User: The target is an ATPase from Candidatus Nitrotoga fabula, possibly a single domain of it.

Target sequence: MGAGNGNQPLPMPMPMPNANANANAHSIICPACHRVQDHYPAGFITLKGDFFHAHREEIMHLVHNHEQHEKKEHPLKRIMSEEDKDGTTLITTTDIHLARGIGEALHHAYQGELEFHYNPEQILLRINWTR

Starting minibinder sequence: LPPLPDLSEDRLRRWLALLADYTVRIRSDGSVTLIPVGGAELPARLADAARASRITTVRGARRAMDRFADIHEEERRRAQ

This is the structural model for those sequences.
Amino acid sequence: MGAGNGNQPLPMPMPMPNANANANAHSIICPACHRVQDHYPAGFITLKGDFFHAHREEIMHLVHNHEQHEKKEHPLKRIMSEEDKDGTTLITTTDIHLARGIGEALHHAYQGELEFHYNPEQILLRINWTR
Amino acid sequence: LPPLPDLSEDRLRRWLALLADYTVRIRSDGSVTLIPVGGAELPARLADAARASRITTVRGARRAMDRFADIHEEERRRAQ
């Protein structure tokens, strides 16, 4: 019989199966749960450029499809807002991983220039996509 | 395109530590530049890793970022 499994030997706790289920069991609420409740985004994605303008509906459809995929297994991964200003669309998300995934999906599908920025003081991931 | 699984807490920590020091820019042709933030220096190992990268897939992006973050962690430890 095989001995043990491939668990890491460091004293890392077993991953919690669902962060939402743990929020009420601890005195400390996970950051993602707070962000949904307090409207405090973790991710920011800025879309701009002439190509974006010309294909806005198609690109926003891809963005929303990506969110729907993520929400199937992670219901707290949500787009919180979409705001247009001066030809730039700003998307905010409850979760860093959702923002990262949207940025990667845009670059994969349409190329363009993708930048990742992180503000450690505000604990915010900001992604700029331009085409 | 279906999304990749979330990063582990340790992987995310390393990515964010990297991104605290460098903006990661991925160009249309898949080439990568690491742009220092706040006066951070760019070690040769990290510059070389970025120059060797061509990011054409979502999985390839994940692997490249993992590599940059690991090199960054090693260089930080050497500097301490």
């Amino acid at each position: 019989m095989g001995a043990g499994n491939g668990n890491q030997p460091l004293p890392m706790p077993m991953p919690m199966p669902n962060a939402n289920a743990n929020a009420n069991a601890h005195s400390i609420i996970c950051p993602a749960c707070h962000r949904v409740q307090d409207h405090y985004p973790a991710g920011f994605i800025t879309l701009k450029g002439d190509f974006f303008h010309a294909h806005r509906e198609e690109i926003m459809h891809l963005v929303h499809n990506h969110e729907q995929h993520e929400k199937k297994e992670h219901p707290l991964k949500r787009i919180m807002s979409e705001e247009d200003k001066d030809g730039t669309t700003l998307i905010t998300t409850t979760d860093i991983h959702l923002a990262r995934g949207i940025g990667e999906a845009l670059h994969h599908a349409y190329q363009g220039e993708l930048e990742f920025h992180y503000n450690p003081e505000q604990i915010l991931l900001r992604i700029n996509w331009t085409r | 395109l279906p999304p990749l699984p979330d990063l582990s807490e340790d992987r995310l920590r390393r990515w964010l530590a990297l991104l605290a020091d460098y903006t990661v820019r991925i160009r249309s042709d898949g080439s990568v530049t690491l742009i220092p933030v706040g006066g951070a220096e760019l070690p040769a190992r990290l510059a070389d890793a970025a120059r060797a990268s061509r990011i054409t897939t979502v999985r390839g992006a994940r692997r490249a970022m993992d590599r940059f973050a690991d090199i960054h962690e090693e260089e930080r430890r050497r500097a301490q």

The structures and binding outcomes discussed here all come from computation, not from experimental measurement.

What does the binder mutation L19->E do?

Model: L19, in the binder's first helix, rests against the target's F116 and Y118. The mutation is expected to reduce affinity sharply, and the model finds no reliable binding arrangement. A charge is probably costly to bury against these aromatic rings. The starting design remains the baseline, meaning the best so far.

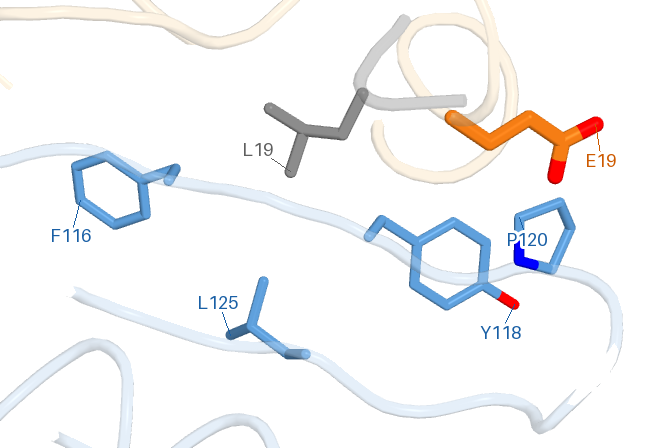
L19->E overlaid on the baseline pose near target F116 and Y118, with the old side chain gray, the new one orange and target residues blue. Throughout, dashed lines are the polar contacts of just the one model drawn; the discussion ignores those that don't recur across predictions.

User: What about I26->D?

Model: I26, in the binder's first strand, touches target H107 and L114 and pairs with the L114 backbone. A large drop in affinity is expected, with no dependable pose, so the baseline stays. Aspartate likely replaces useful nonpolar contact with a poorly solvated charge.

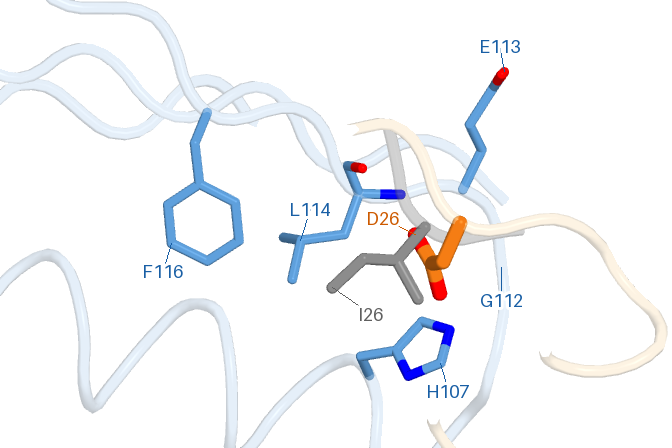
I26->D overlaid on the baseline pose near target H107, L114 and F116.

User: And R25->E?

Model: R25, on the same binder strand, forms salt bridges with target E113 and E115. Reversing its charge is expected to reduce affinity greatly, and the mutation is dropped. The complex becomes uncertain, plausibly because attraction to those glutamates turns into repulsion.

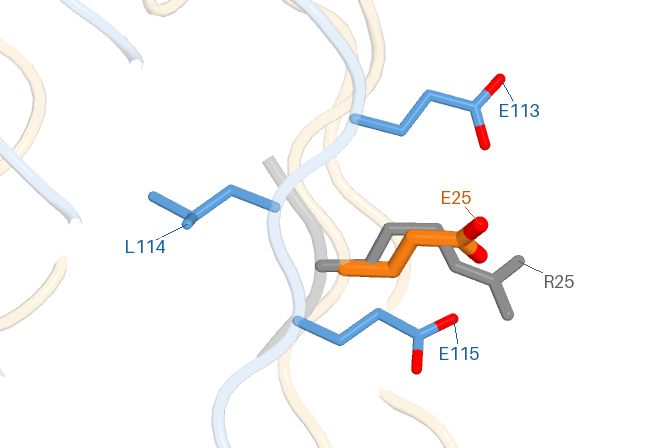
R25->E beside target E113 and E115.

User: How does A20->E + I26->K fare?

Model: Binder A20, in the first helix, touches target P120, while I26 lies against target H107 and L114. The pair is expected to reduce affinity severely and is not kept. No trustworthy pose emerges. Lysine may suit position 26 as poorly as aspartate does, but its effect cannot be separated from that of A20->E.

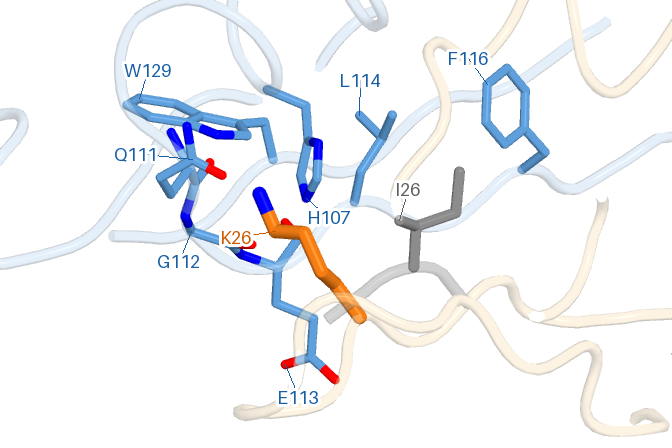
I26->K overlaid on the baseline pose near target H107, L114 and F116.

User: What happens with L16->I?

Model: L16, in the binder's first helix, leans on target Y118. Much lower affinity is expected, and the baseline holds. The binder cannot be placed reliably, so contacts offer no explanation, though isoleucine's branching near the backbone may fit this helical position badly.

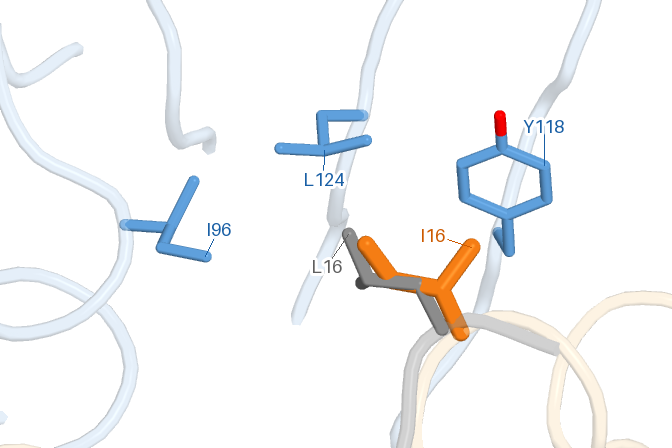
L16->I near target I96 and Y118.

User: What does A20->L do?

Model: The binder's small A20 sits against the target's loop residue P120. Leucine is expected to reduce affinity substantially and is discarded. No convincing complex is predicted, perhaps because the larger side chain crowds that loop.

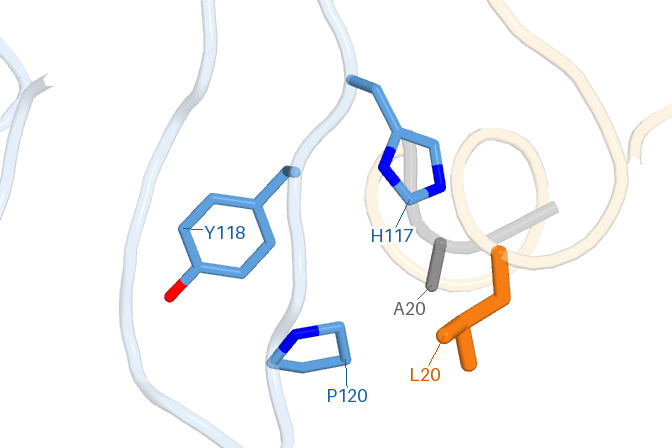
A20->L near target H117, Y118 and P120.

User: And L16->F?

Model: This replaces the binder leucine touching target Y118. The expected result is a steep reduction in affinity, leaving the starting design as the baseline. The pose is again unresolved. A rigid ring may be hard to accommodate here, and evidently being hydrophobic is not enough.

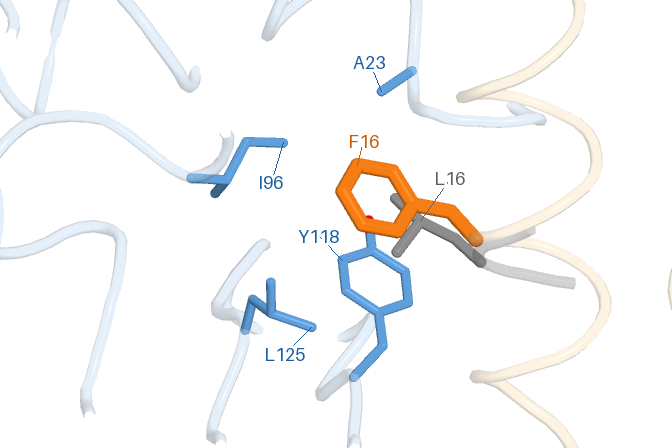
L16->F near target I96, Y118 and L125.

User: What about V37->E?

Model: V37 lies in a binder loop and has no consistent contact with the target. The mutation is expected to enhance affinity greatly, and this design becomes the baseline.

E37 reaches target H117. Binder L19 now also touches H117 and hydrogen-bonds through its backbone to H117 and the Y118 backbone. Meanwhile, binder T23 lets go of H117, and I26 loses its side-chain contact with target L114. Glutamate may hold the histidine in a way that lets the binder's first helix settle against the target strand.

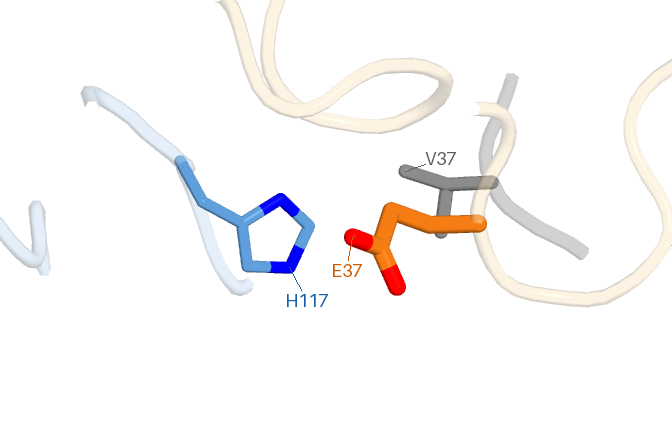
V37->E beside target H117.

User: How does A20->Q + E37->L compare?

Model: In the baseline, binder A20 touches target P120 and E37 touches target H117. Together, the mutations are expected to reduce affinity markedly, so neither is kept.

Q20 contacts target Y118 and P120, but L37 has no lasting partner. Binder L19 loses its new hydrogen bonds, T23 returns to target H117, and L7 gains contact with target H97. This largely undoes the previous rearrangement, which suggests that losing the glutamate matters, although a bulkier residue at 20 could contribute.

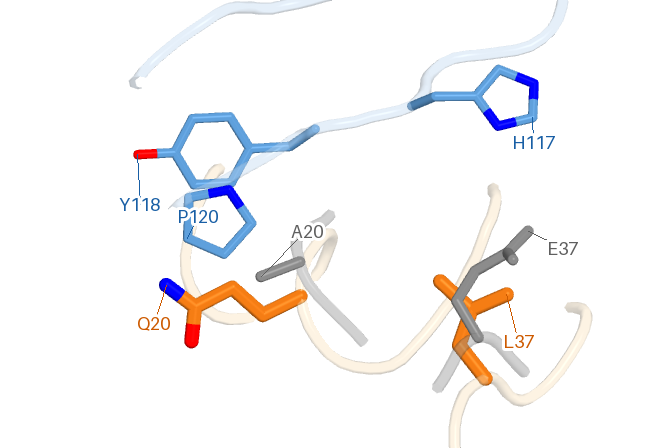
A20->Q + E37->L near target H117, Y118 and P120.

User: What does R62->H do?

Model: R62, in the binder's third helix, forms a salt bridge with target E104 but also sits near the positively charged target R100. Histidine is expected to enhance affinity, giving a new baseline.

H62 hydrogen-bonds to both R100 and E104. Elsewhere, binder L7 gains contact with target H97, and binder D6 loses a salt bridge to R100. A mostly neutral histidine probably relieves the repulsion while still offering polar partners to these oppositely charged residues.

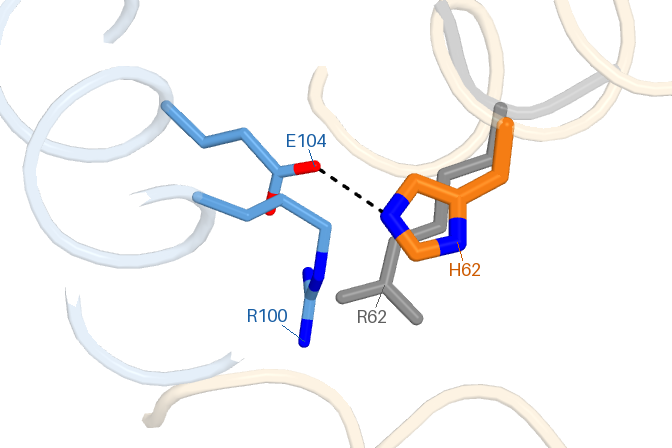
R62->H beside target R100 and E104.

User: And L12->N?

Model: L12, in the binder's first helix, touches target H97. Affinity is expected to stay about the same, so the baseline keeps leucine. N12 still meets H97, while binder P3, D6 and L19 lose packing against target H66, H97 and H117, respectively. This contact apparently does not require a hydrophobic side chain.

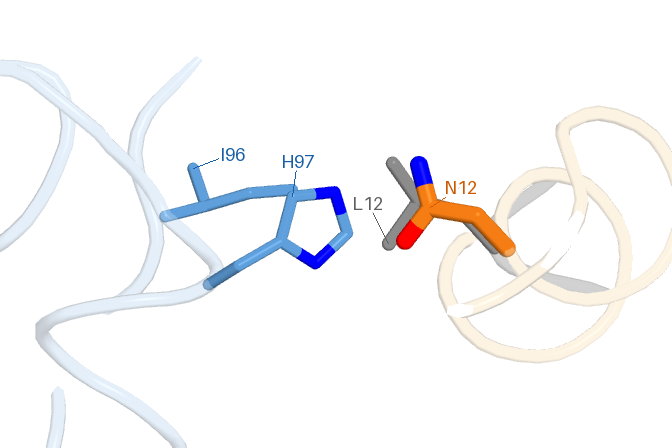
L12->N near target I96 and H97.

User: What about L12->M?

Model: The same binder leucine beside target H97 is replaced. No appreciable change in affinity is expected, and the baseline stands. M12 reaches target I96 as well as H97, but binder P3 slips from target H66 and E70, and L7 from H97. These shifts may cancel, or the position may simply be permissive.

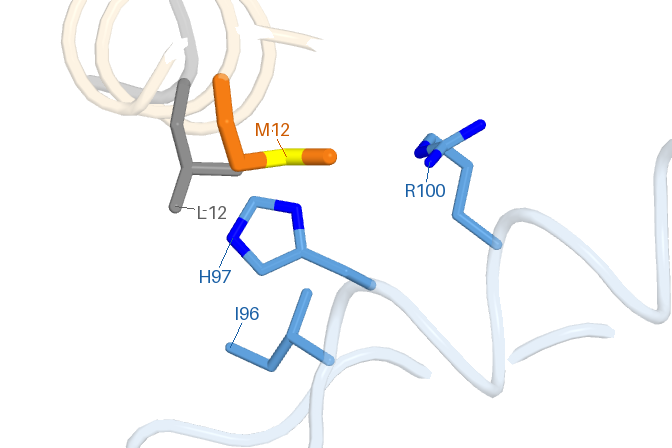
L12->M near target I96, H97 and R100.

User: How does A61->M + F68->L fare?

Model: Both residues belong to the binder's third helix, and neither touches the target consistently. The pair is expected to enhance affinity, and both mutations join the baseline.

M61 extends to target E104, L114 and F116, whereas L68 stays out of contact. Methionine plausibly fills space between the target's helix and strand that alanine cannot reach. However, L68 could help through the binder's own fold, and neither mutation is assessed alone.

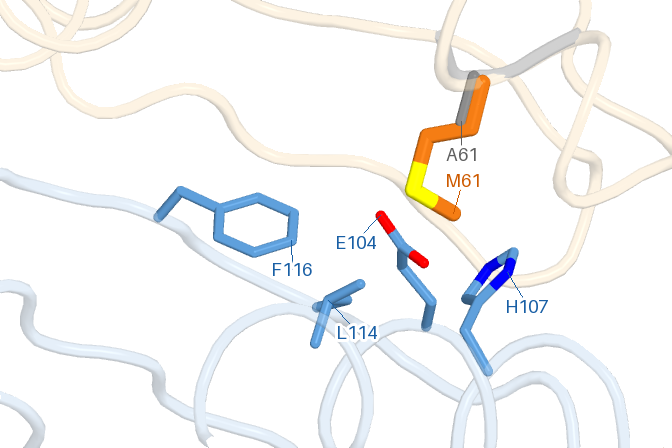
A61->M near target E104, H107, L114 and F116.

User: What happens with A20->S?

Model: Binder A20 still rests on target P120. Serine is expected to leave affinity essentially unchanged and is not adopted. It keeps the P120 contact, probably because it takes up little more room than alanine.

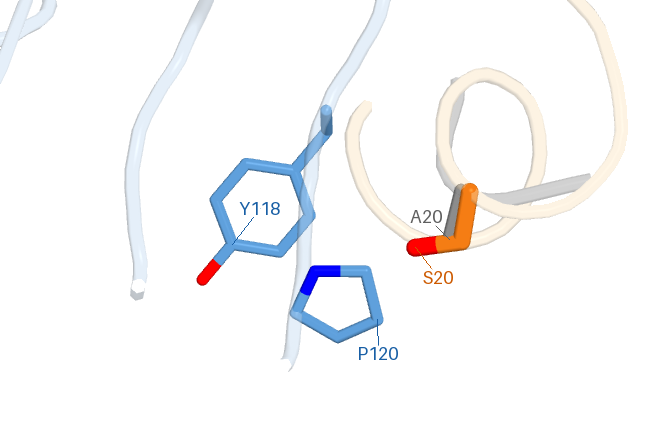
A20->S near target Y118 and P120.

User: And A20->T?

Model: This again replaces the binder alanine next to target P120. Expected affinity is comparable to the baseline's, so alanine stays. T20 also preserves that contact. Compact residues seem acceptable here, though the designs with larger ones use earlier baselines, so size is a tentative explanation.

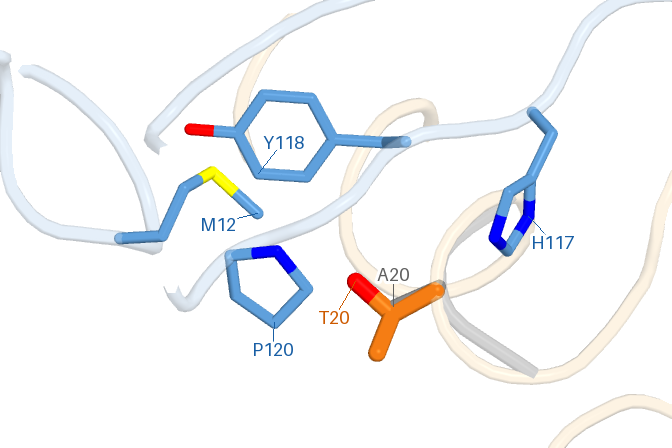
A20->T near target H117, Y118 and P120.

User: What does I26->M + R27->S do?

Model: On the binder strand, I26 contacts target H107 and L114, and the R27 backbone hydrogen-bonds to H107. The pair is expected to have little effect on affinity and is not carried forward.

M26 retains backbone pairing with target L114 and lies against L114 and F116, while S27 only grazes target H107, G112 and E113. Unlike the charged replacements, methionine keeps position 26 nonpolar, which may explain the tolerance, though opposing effects within the pair are possible.

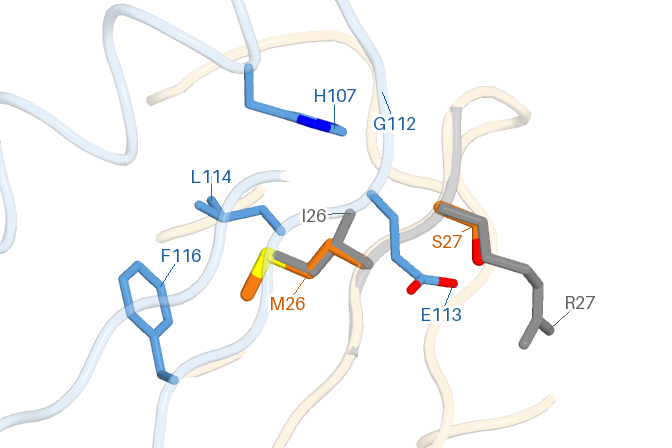
I26->M + R27->S near target H107, G112, E113, L114 and F116.

User: What about D10->E + L16->Q?

Model: Both lie in the binder's first helix, where D10 has no regular target partner and L16 touches target Y118. Affinity is expected to hold roughly level, and the baseline is retained.

E10 remains out of contact, and Q16 still meets Y118. Glutamine may fit where isoleucine and phenylalanine do not because it is flexible and unbranched near the backbone. The improved baseline or the accompanying mutation could also account for the difference.

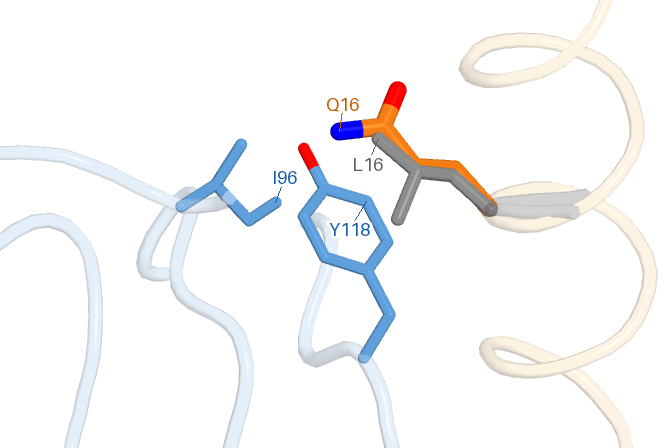
L16->Q near target I96 and Y118.

User: And V58->T?

Model: V58, in the binder's third helix, touches target E104 and H108. Threonine is expected to give similar affinity, so valine remains. T58 keeps the E104 contact and loses H108, suggesting that the latter contributes little.

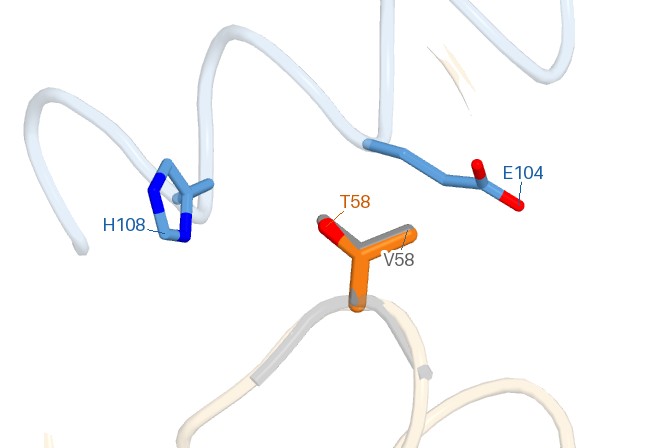
V58->T near target E104 and H108.

User: Which design is best overall, and what does this target want from a binder?

Model: The best design carries V37->E + A61->M + R62->H + F68->L. It has a confidently modelled interface and is expected to enhance affinity greatly over the start.

Final sequence: LPPLPDLSEDRLRRWLALLADYTVRIRSDGSVTLIPEGGAELPARLADAARASRITTVRGMHRAMDRLADIHEEERRRAQ

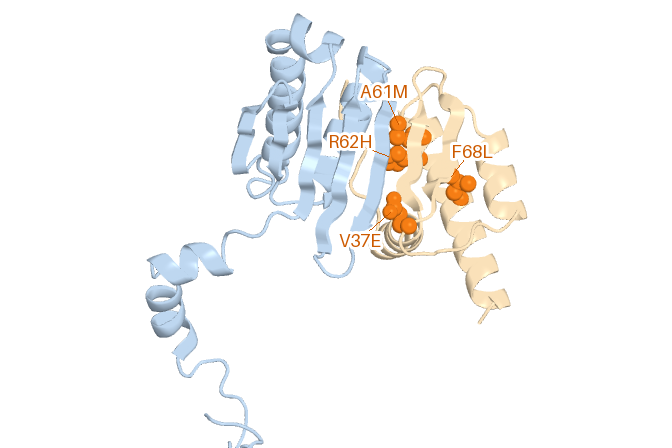
The whole final complex, with the target pale blue, the binder pale orange and side chains that differ from the start as orange spheres.

The predictions favor a binder strand whose backbone, at positions 24 to 28, pairs with target F116, L114 and G112. Along it, they favor a positive R25 facing target E113 and E115, and a nonpolar residue at 26. In the first helix, they favor leucine at 19 against target F116 and Y118, and a compact residue at 20 beside target P120.

The clearest predicted gain comes from glutamate at binder position 37, next to target H117. Histidine at 62 suits target R100 and E104 better than arginine does. Methionine at 61 reaches target L114 and F116, although its predicted benefit is shared with F68->L. Binder positions 12 and 58 tolerate the polar replacements tried.

The predictions argue against negative charge at binder positions 19 and 25, charged residues at 26, bulky side chains at 20 and, at least in the starting design, isoleucine or phenylalanine at 16.